Biochemist: The surface our binder covers is a short helix and the neighbouring strands and loops of an ABC transporter ATP-binding protein from Bacillota, possibly just one domain of it. The binder is a 75-residue miniprotein.

The target sequence: MRRNRLAERYYTDRARISRTEDYETTYGETRLQPDLLIYDGVPCRISQKVLAVNGQTETTNRIAYETKLFLSSQYKIKQGDKIAVTRGLSTRLYTAGEPFLYADHQEISLQRKDNA

The starting binder: DYEISEEQLQAMMQDLRAEYKKLKSAEELAEFIIEFKNLGYIIYKQPNSEEKKAYIASSFRSLMAEIIKKLKELQ

Computed backbone of the complex, before any changes:
């Protein structure tokens, strides 16, 4: 936590992370917890980059985007987590890809939930 | 994507300068340096223009030199 406080000044976005996961009750029952809130108010930075367009010879141009989330590695994110990212008044929903961990931050590829 | 502006970057450098100057031990400075380097890496990796990347790198290098000088004075 304290080793990441400088990066927090750059992390002006906020993430809410939830997960569907089984758990066992004290009595041994297995229950499914849809949208279990794991973390809220997580300082982060979302970024989006237009990737190179290939395929003029494939009859269409394809524009691909890379969306990444930058945040502290102290948060234990799993591939498939639902991540709501808020910047200002705008909130968008994403599904987490596999996190790439560095010593004091992680980078997570994001997929938009609304695929049209 | 949103690029950091020159004004935002220089304000950040000034805030970081004020912070490192408060540190009184080599251990505190060494920990600060680790966080500072990682912050620079994170900002440098954003989808910035090449000109902005050079400006970011130059700004971080200049302040790092200041911080390392203070660290050496305390060791």
């Amino acid at each position: 936590m304290r080793r990441n406080r400088l990066a927090e000044r750059y992390y002006t976005d906020r993430a809410r992370i939830s997960r569907t996961e089984d758990y066992e009750t004290t009595y041994g029952e297995t229950r499914l917890q849809p949208d279990l809130l794991i973390y809220d108010g997580v300082p982060c930075r979302i970024s989006q980059k237009v990737l190179a367009v290939n395929g003029q010879t494939e009859t269409t141009n394809r524009i691909a985007y890379e969306t990444k989330l930058f945040l502290s590695s102290q948060y234990k994110i799993k591939q498939g987590d639902k991540i709501a990212v808020t910047r200002g008044l705008s909130t968008r929903l994403y599904t987490a890809g596999e996190p790439f961990l560095y010593a004091d931050h992680q980078e997570i590829s994001l997929q938009r939930k609304d695929n049209a | 994507d949103y690029e950091i502006s020159e004004e935002q970057l220089q304000a950040m450098m000034q805030d970081l300068r004020a912070e490192y100057k408060k540190l009184k031990s080599a251990e505190e400075l060494a920990e600060f340096i680790i966080e500072f380097k990682n912050l620079g890496y994170i900002i440098y990796k954003q989808p910035n223009s090449e000109e902005k990347k050079a400006y970011i790198a130059s700004s971080f290098r200049s302040l790092m030199a200041e911080i390392i000088k203070k660290l050496k004075e305390l060791q």

Structural biologist: Every structure here, and every gain, loss or tie, is a computational estimate rather than a measurement. Each step is made on the running best and compared with it.

Biochemist: The first step swaps binder Met12 to Tyr and Leu16 to Glu in helix 1, and Ile34 to Asp in helix 2. Met12 grazes target Tyr10, while Leu16 rests on target Leu6 and Ile34 on target Arg3.

Structural biologist: The predicted loss is large, and the binder has no reliable placement. A charge against greasy Leu6 is a plausible cause, but the swaps cannot be separated.

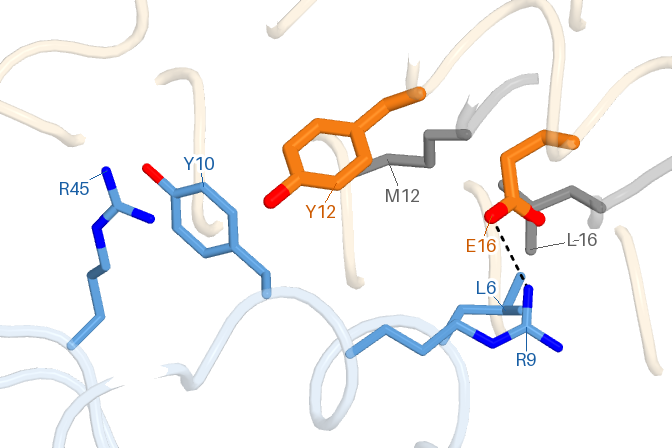
Binder Met12 to Tyr and Leu16 to Glu near target Leu6, Arg9, Tyr10 and Arg45, with old side chains gray, new ones orange and target residues blue. The close-ups each come from a single predicted structure, whose polar contacts are dashed; the text goes by what most predictions agree on, which may be fewer bonds.

Biochemist: What about Asp1 to Ser, Pro47 to Ala and Ile68 to Leu? Asp1 touches target Ser47, Pro47 meets target Lys49, and Ile68, in helix 3, has no lasting contact.

Structural biologist: No real change is predicted. Ser1 lets go, Ala47 only brushes Lys49, and Leu68 stays away, so the old contacts seem dispensable.

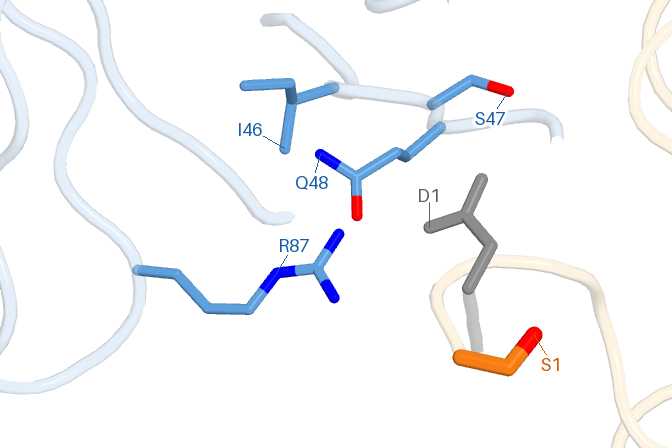
Binder Asp1 to Ser near target Ile46, Ser47, Gln48 and Arg87.

Biochemist: Ile43, in helix 2, leans on target Tyr10. How does Met do there?

Structural biologist: It comes out level. Met43 covers the same ring, which presumably accepts either hydrophobic shape.

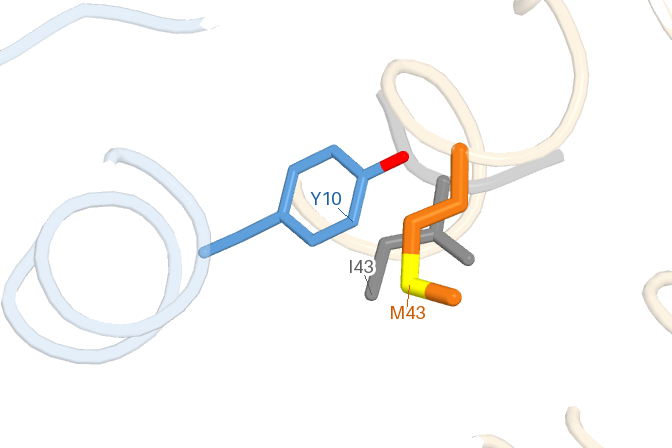
Binder Ile43 to Met beside target Tyr10.

Biochemist: Its neighbour Ile42 sits among target Tyr10, Tyr11 and His105. What happens with Ile42 to Ser?

Structural biologist: A large predicted loss, with no dependable pose. Small, polar serine probably leaves the space between those rings unfilled.

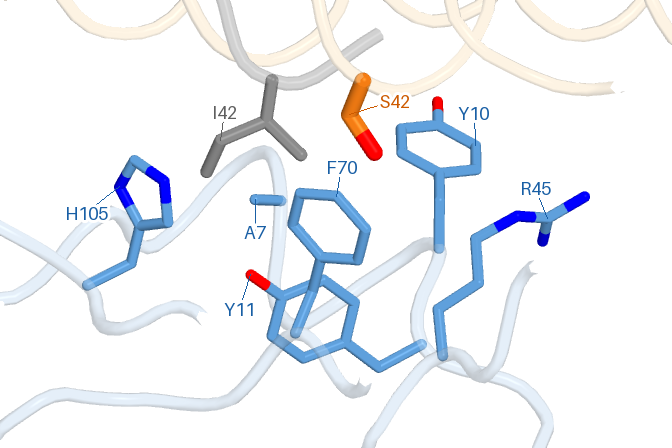
Binder Ile42 to Ser amid target Ala7, Tyr10, Tyr11, Arg45, Phe70 and His105.

Biochemist: And Ile42 to Lys, among the same rings?

Structural biologist: That too brings a large predicted loss and an unresolved complex. Lysine has carbon to offer, but burying its charge is costly. The site appears to want a nonpolar filling.

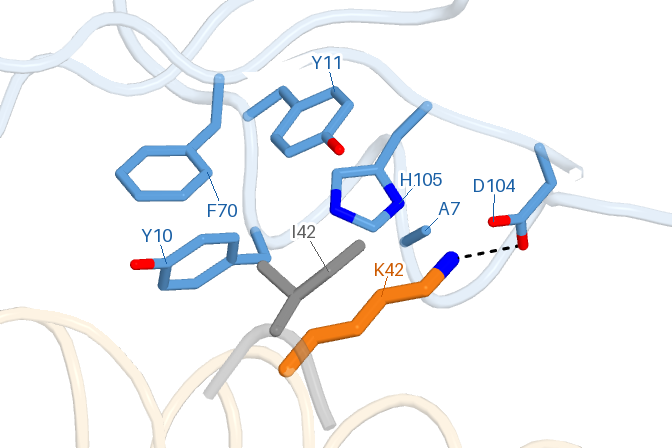
Binder Ile42 to Lys amid target Ala7, Tyr10, Tyr11, Phe70, Asp104 and His105.

Biochemist: Next come Asp15 to Glu, Glu19 to Asp and Pro47 to Ala. In helix 1, Asp15 has no steady partner and Glu19 forms a salt bridge with target Arg9. Pro47 lies against target Lys49.

Structural biologist: Together they give a predicted gain and become the running best. Asp19 keeps the bridge, Glu15 has no steady partner either, and Ala47 skims Lys49. Binder Leu39 now packs on target Tyr10 and binder Gln46 hydrogen-bonds to it, though binder Lys45 loses its bond to target Tyr102. Better seating around Tyr10 may be the reason, but no single swap earns the credit.

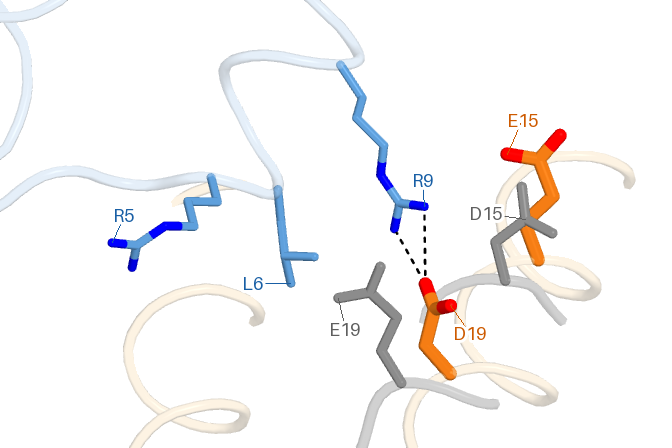
Binder Glu19 to Asp and Asp15 to Glu near target Arg5, Leu6 and Arg9.

Biochemist: Asn38, in helix 2, hydrogen-bonds to target Asp104. Suppose we swap Asn38 to Tyr?

Structural biologist: The result is a predicted loss. Tyr38 still touches Asp104, but without the hydrogen bond, and new polar contacts elsewhere do not compensate. The compact amide seems better placed to donate to that carboxylate.

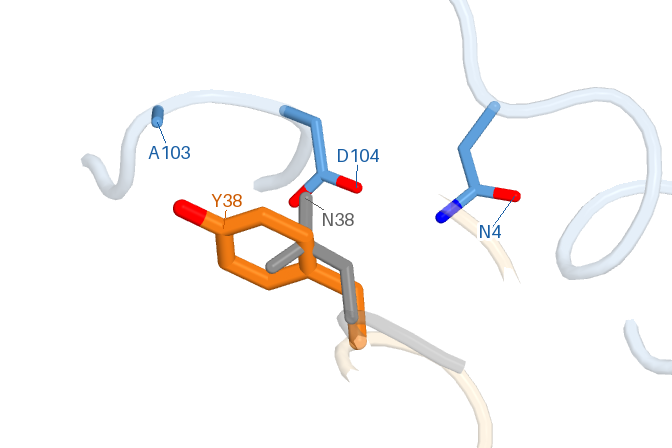
Binder Asn38 to Tyr near target Asn4, Ala103 and Asp104.

Biochemist: Now Ile34 to Tyr, Leu39 to Ile and Ala47 to Gly. Ile34 currently meets target Arg2, Leu39 covers target Leu6, Ala7 and Tyr10, and Ala47 hardly reaches target Lys49.

Structural biologist: They produce a large predicted loss, leaving no trustworthy pose. Branching nearer the backbone at 39 might spoil the fit against the target helix, although either other swap could be responsible.

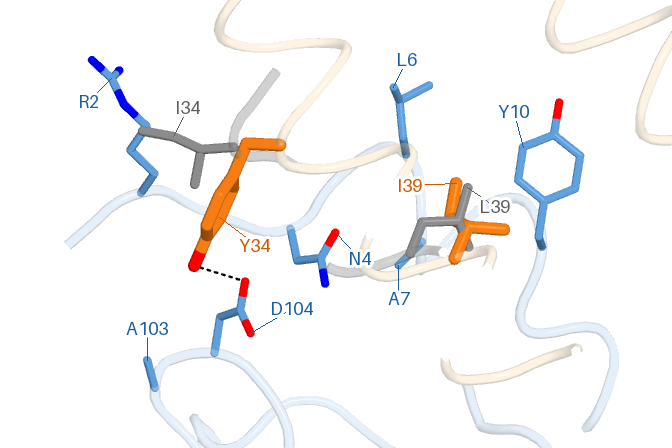
Binder Leu39 to Ile and Ile34 to Tyr near target Arg2, Asn4, Leu6, Ala7, Tyr10, Ala103 and Asp104.

Biochemist: What of Tyr2 to Pro, in the binder's opening loop? Tyr2 makes a backbone hydrogen bond to target Arg45 and lies on target Ile46, Ser47, Gln48 and Arg87.

Structural biologist: The binder loses any clear placement, a large predicted loss. Proline lacks both the aromatic ring and a backbone NH, so it probably disrupts packing and bonding along that strand.

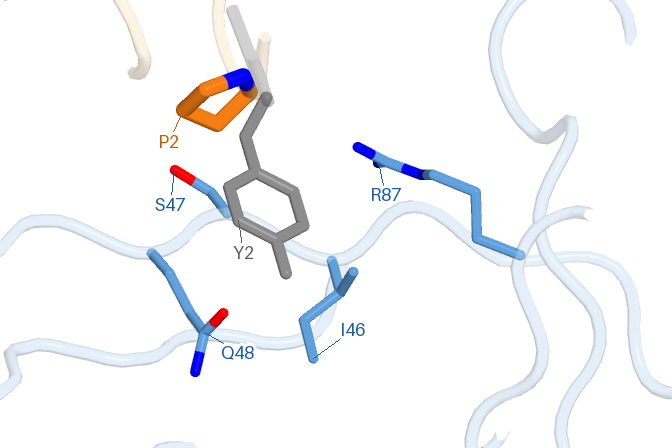
Binder Tyr2 to Pro beside target Ile46, Ser47, Gln48 and Arg87.

Biochemist: Gln46 ends helix 2, hydrogen-bonding to target Tyr10 and touching target Ser47 and Phe70. How does Gln46 to Ser fare?

Structural biologist: This is a predicted gain, and Ser46 joins the running best. It keeps the Tyr10 bond and Phe70 contact and adds a backbone hydrogen bond to Ser47. Binder Lys45 reaches Phe70, binder Glu15 pairs with target Arg9, and binder Lys53 no longer sits close to the like charge of target Lys49. A shorter side chain may let the helix end settle closer.

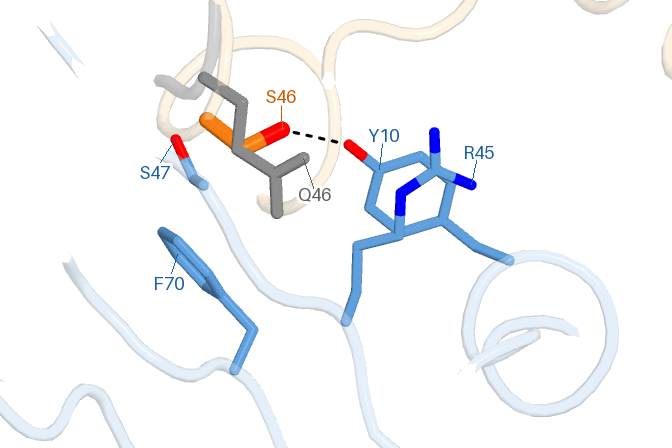
Binder Gln46 to Ser among target Tyr10, Arg45, Ser47 and Phe70.

Biochemist: Along helix 2, take Phe36 to Val, Tyr41 to Phe and Ile43 to Met. Phe36 just grazes target Leu6, Tyr41 grazes target Tyr102, and Ile43 rests on target Tyr10.

Structural biologist: All are carried forward, since they give a predicted gain. Phe41 packs on target Tyr102 and His105, Val36 and Met43 touch what their predecessors did, and binder Asn48 gains a hydrogen bond to target Ser47. The ring packing could help, but its share is not isolated.

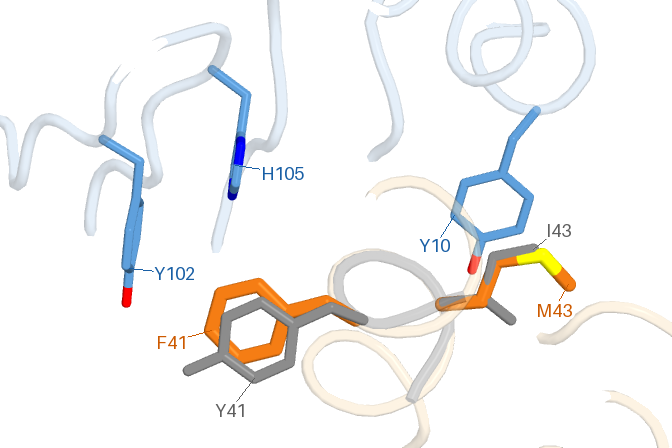
Binder Tyr41 to Phe and Ile43 to Met near target Tyr10, Tyr102 and His105.

Biochemist: By now Glu15 makes only glancing contact with target Arg9. What does Glu15 to Ala do?

Structural biologist: It causes a large predicted loss. Target Tyr10 now meets binder Ala15 and Leu16, and parts from binder Ile4, Ile42 and Met43. The acid may help preserve the arrangement around Tyr10, though its own faint contact does not explain so big an effect.

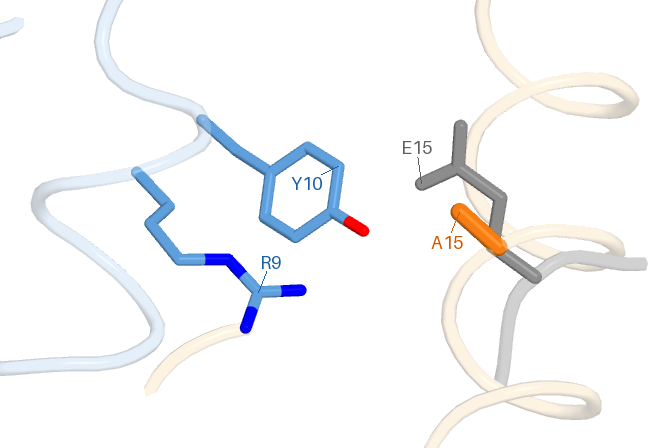
Binder Glu15 to Ala near target Arg9 and Tyr10.

Biochemist: Consider Tyr2 to Glu, Ile42 to Asp and Asn48 to Glu. Tyr2 has backbone bonds to target Arg45 and Arg87. Ile42 touches target Tyr10, Tyr11, Phe70 and His105. Asn48, in the loop after helix 2, bonds to target Ser47 and the Gln48 backbone and meets Lys49.

Structural biologist: No convincing complex emerges, and the predicted loss is large. Asp42 could suffice, given how Ser and Lys fare there, but the other swaps may contribute.

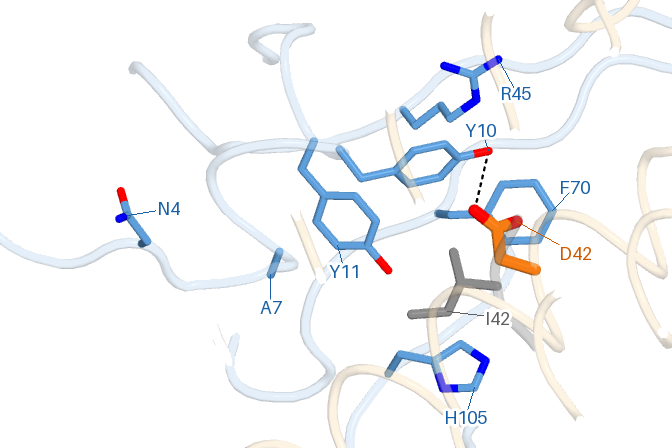
Binder Ile42 to Asp amid target Asn4, Ala7, Tyr10, Tyr11, Arg45, Phe70 and His105.

Biochemist: How about Phe41 to Tyr, Ser46 to Asp and Asn48 to Thr? Phe41 lies on target Tyr102 and His105, Ser46 bonds to target Tyr10 and Ser47, and Asn48 to target Ser47 and Gln48.

Structural biologist: The combination suffers a large predicted loss. Tyr41 keeps only His105, and Thr48 touches Lys49 but forms no hydrogen bonds. Asp46 still bonds to Tyr10 and Ser47, yet puts a charge beside target Phe70. That charge or the missing loop bonds could be to blame.

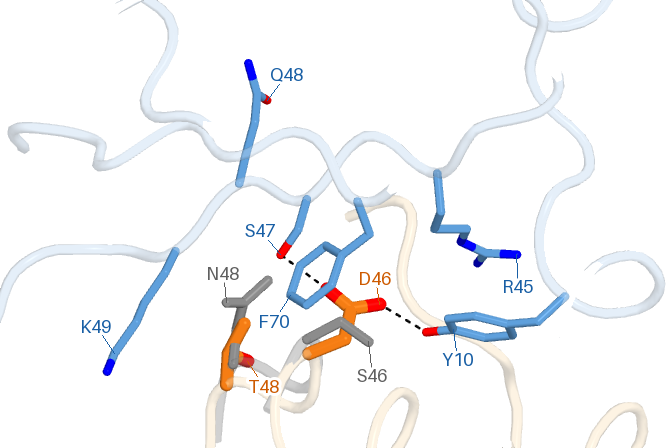
Binder Ser46 to Asp and Asn48 to Thr near target Tyr10, Arg45, Ser47, Gln48, Lys49 and Phe70.

Biochemist: What if we swap only Phe41 to Leu, where the ring meets target Tyr102 and His105?

Structural biologist: The prediction is essentially unchanged. Leu41 has no stable contact, binder Asn38 loses its bond to target Asp104, and binder Ile42 leaves target Tyr11 and Phe70. The contacts do not explain the tie.

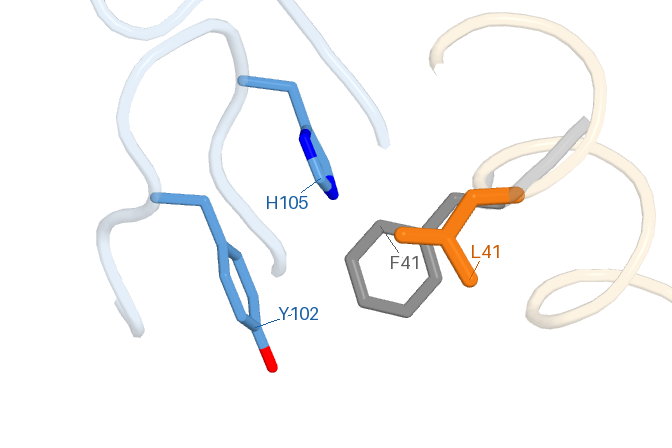
Binder Phe41 to Leu beside target Tyr102 and His105.

Biochemist: And Phe41 to Met, facing that same pair?

Structural biologist: Again neither gain nor loss is predicted. Met41 does not settle on the target, and Ile42 sheds the same contacts. Evidently the ring at 41 is optional, so it is unlikely to explain the earlier gain alone.

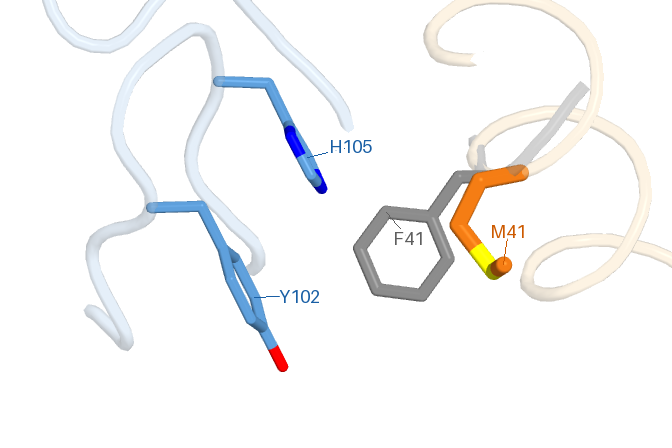
Binder Phe41 to Met beside target Tyr102 and His105.

Biochemist: Take Glu15 to Gln, Glu35 to Asp and Phe41 to Met. Glu15 brushes target Arg9, Glu35 in helix 2 lies on target Leu6, and Phe41 meets target Tyr102 and His105.

Structural biologist: A large predicted loss follows, despite new bonds. Asp35 pairs with target Arg2 and makes a backbone bond to target Asn4, while Met41 stays clear. Gln15 bonds to target Tyr10, which again parts from binder Ile4, Ile42 and Met43. The resemblance to Ala15 points to the missing acid, though Asp35 is not excluded.

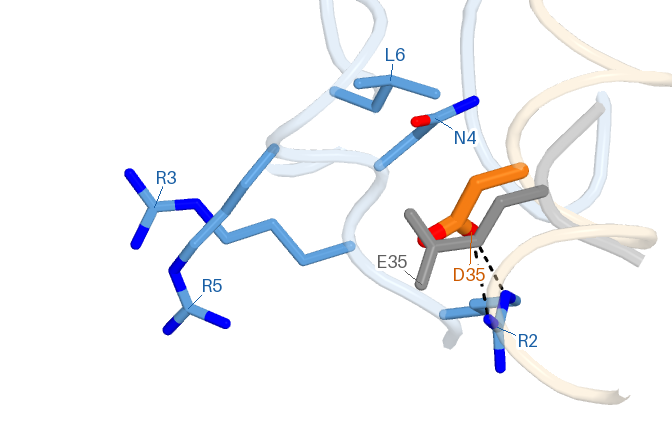
Binder Glu35 to Asp near target Arg2, Arg3, Asn4, Arg5 and Leu6.

Biochemist: Met12 now rests on target Tyr10. What comes of Met12 to Phe?

Structural biologist: It is a predicted tie. Phe12 keeps Tyr10 and also reaches target Arg9, so there seems to be room for a ring but no reward. The running best stays.

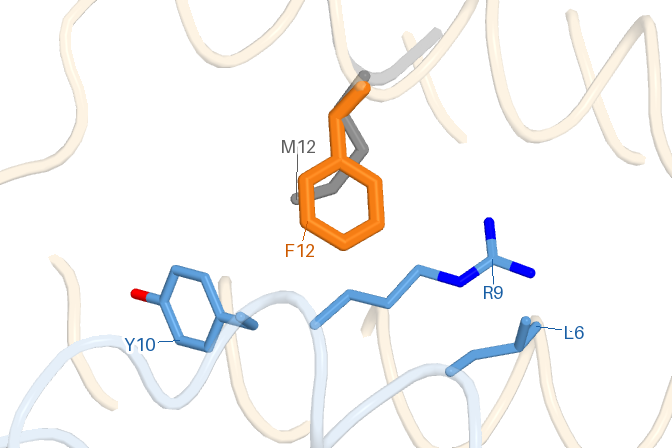
Binder Met12 to Phe near target Leu6, Arg9 and Tyr10.

Biochemist: Which design is best overall?

Structural biologist: The one carrying Asp15 to Glu, Glu19 to Asp, Phe36 to Val, Tyr41 to Phe, Ile43 to Met, Gln46 to Ser and Pro47 to Ala. It shows a large predicted gain over the start, and its interface is modelled with confidence.

Its sequence: DYEISEEQLQAMMQELRADYKKLKSAEELAEFIIEVKNLGFIMYKSANSEEKKAYIASSFRSLMAEIIKKLKELQ

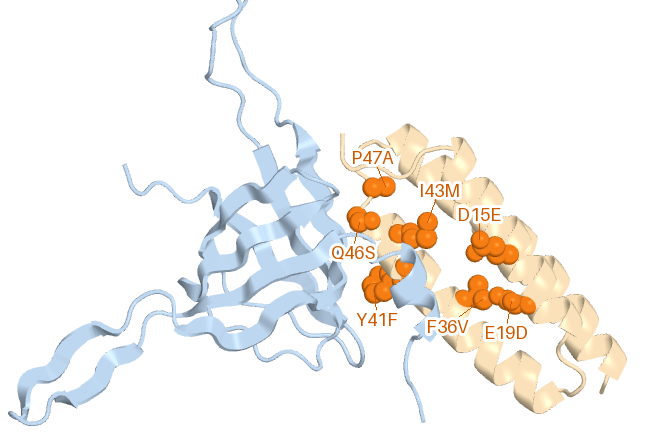
The whole final complex, with the target pale blue, the binder pale orange and side chains that differ from the start as orange spheres.

Biochemist: So what does this target want from a binder?

Structural biologist: The predictions favor hydrophobic cover for its helix and nearby rings. Binder Ile42 fills the space among target Tyr10, Tyr11, Phe70 and His105. Binder Met12 and Met43 also cover Tyr10, while Leu16, Phe32 and Leu39 surround target Leu6. Positions 12, 41 and 43 tolerate the other hydrophobic residues tried singly.

Around that core, they favor binder Tyr2 along the target strand, a small serine at 46 bonding to target Tyr10 and Ser47, Asn38 facing target Asp104, and acids at 15 and 19 near target Arg9. Binder Lys45 pairs with target Glu107 and Asn48 bonds to the strand, although neither is tested alone.

The predictions argue against polar or charged residues at 42, proline at 2, tyrosine at 38 and removing the acid at 15. Above all, they disfavor new contacts that come at the cost of the packing around target Tyr10.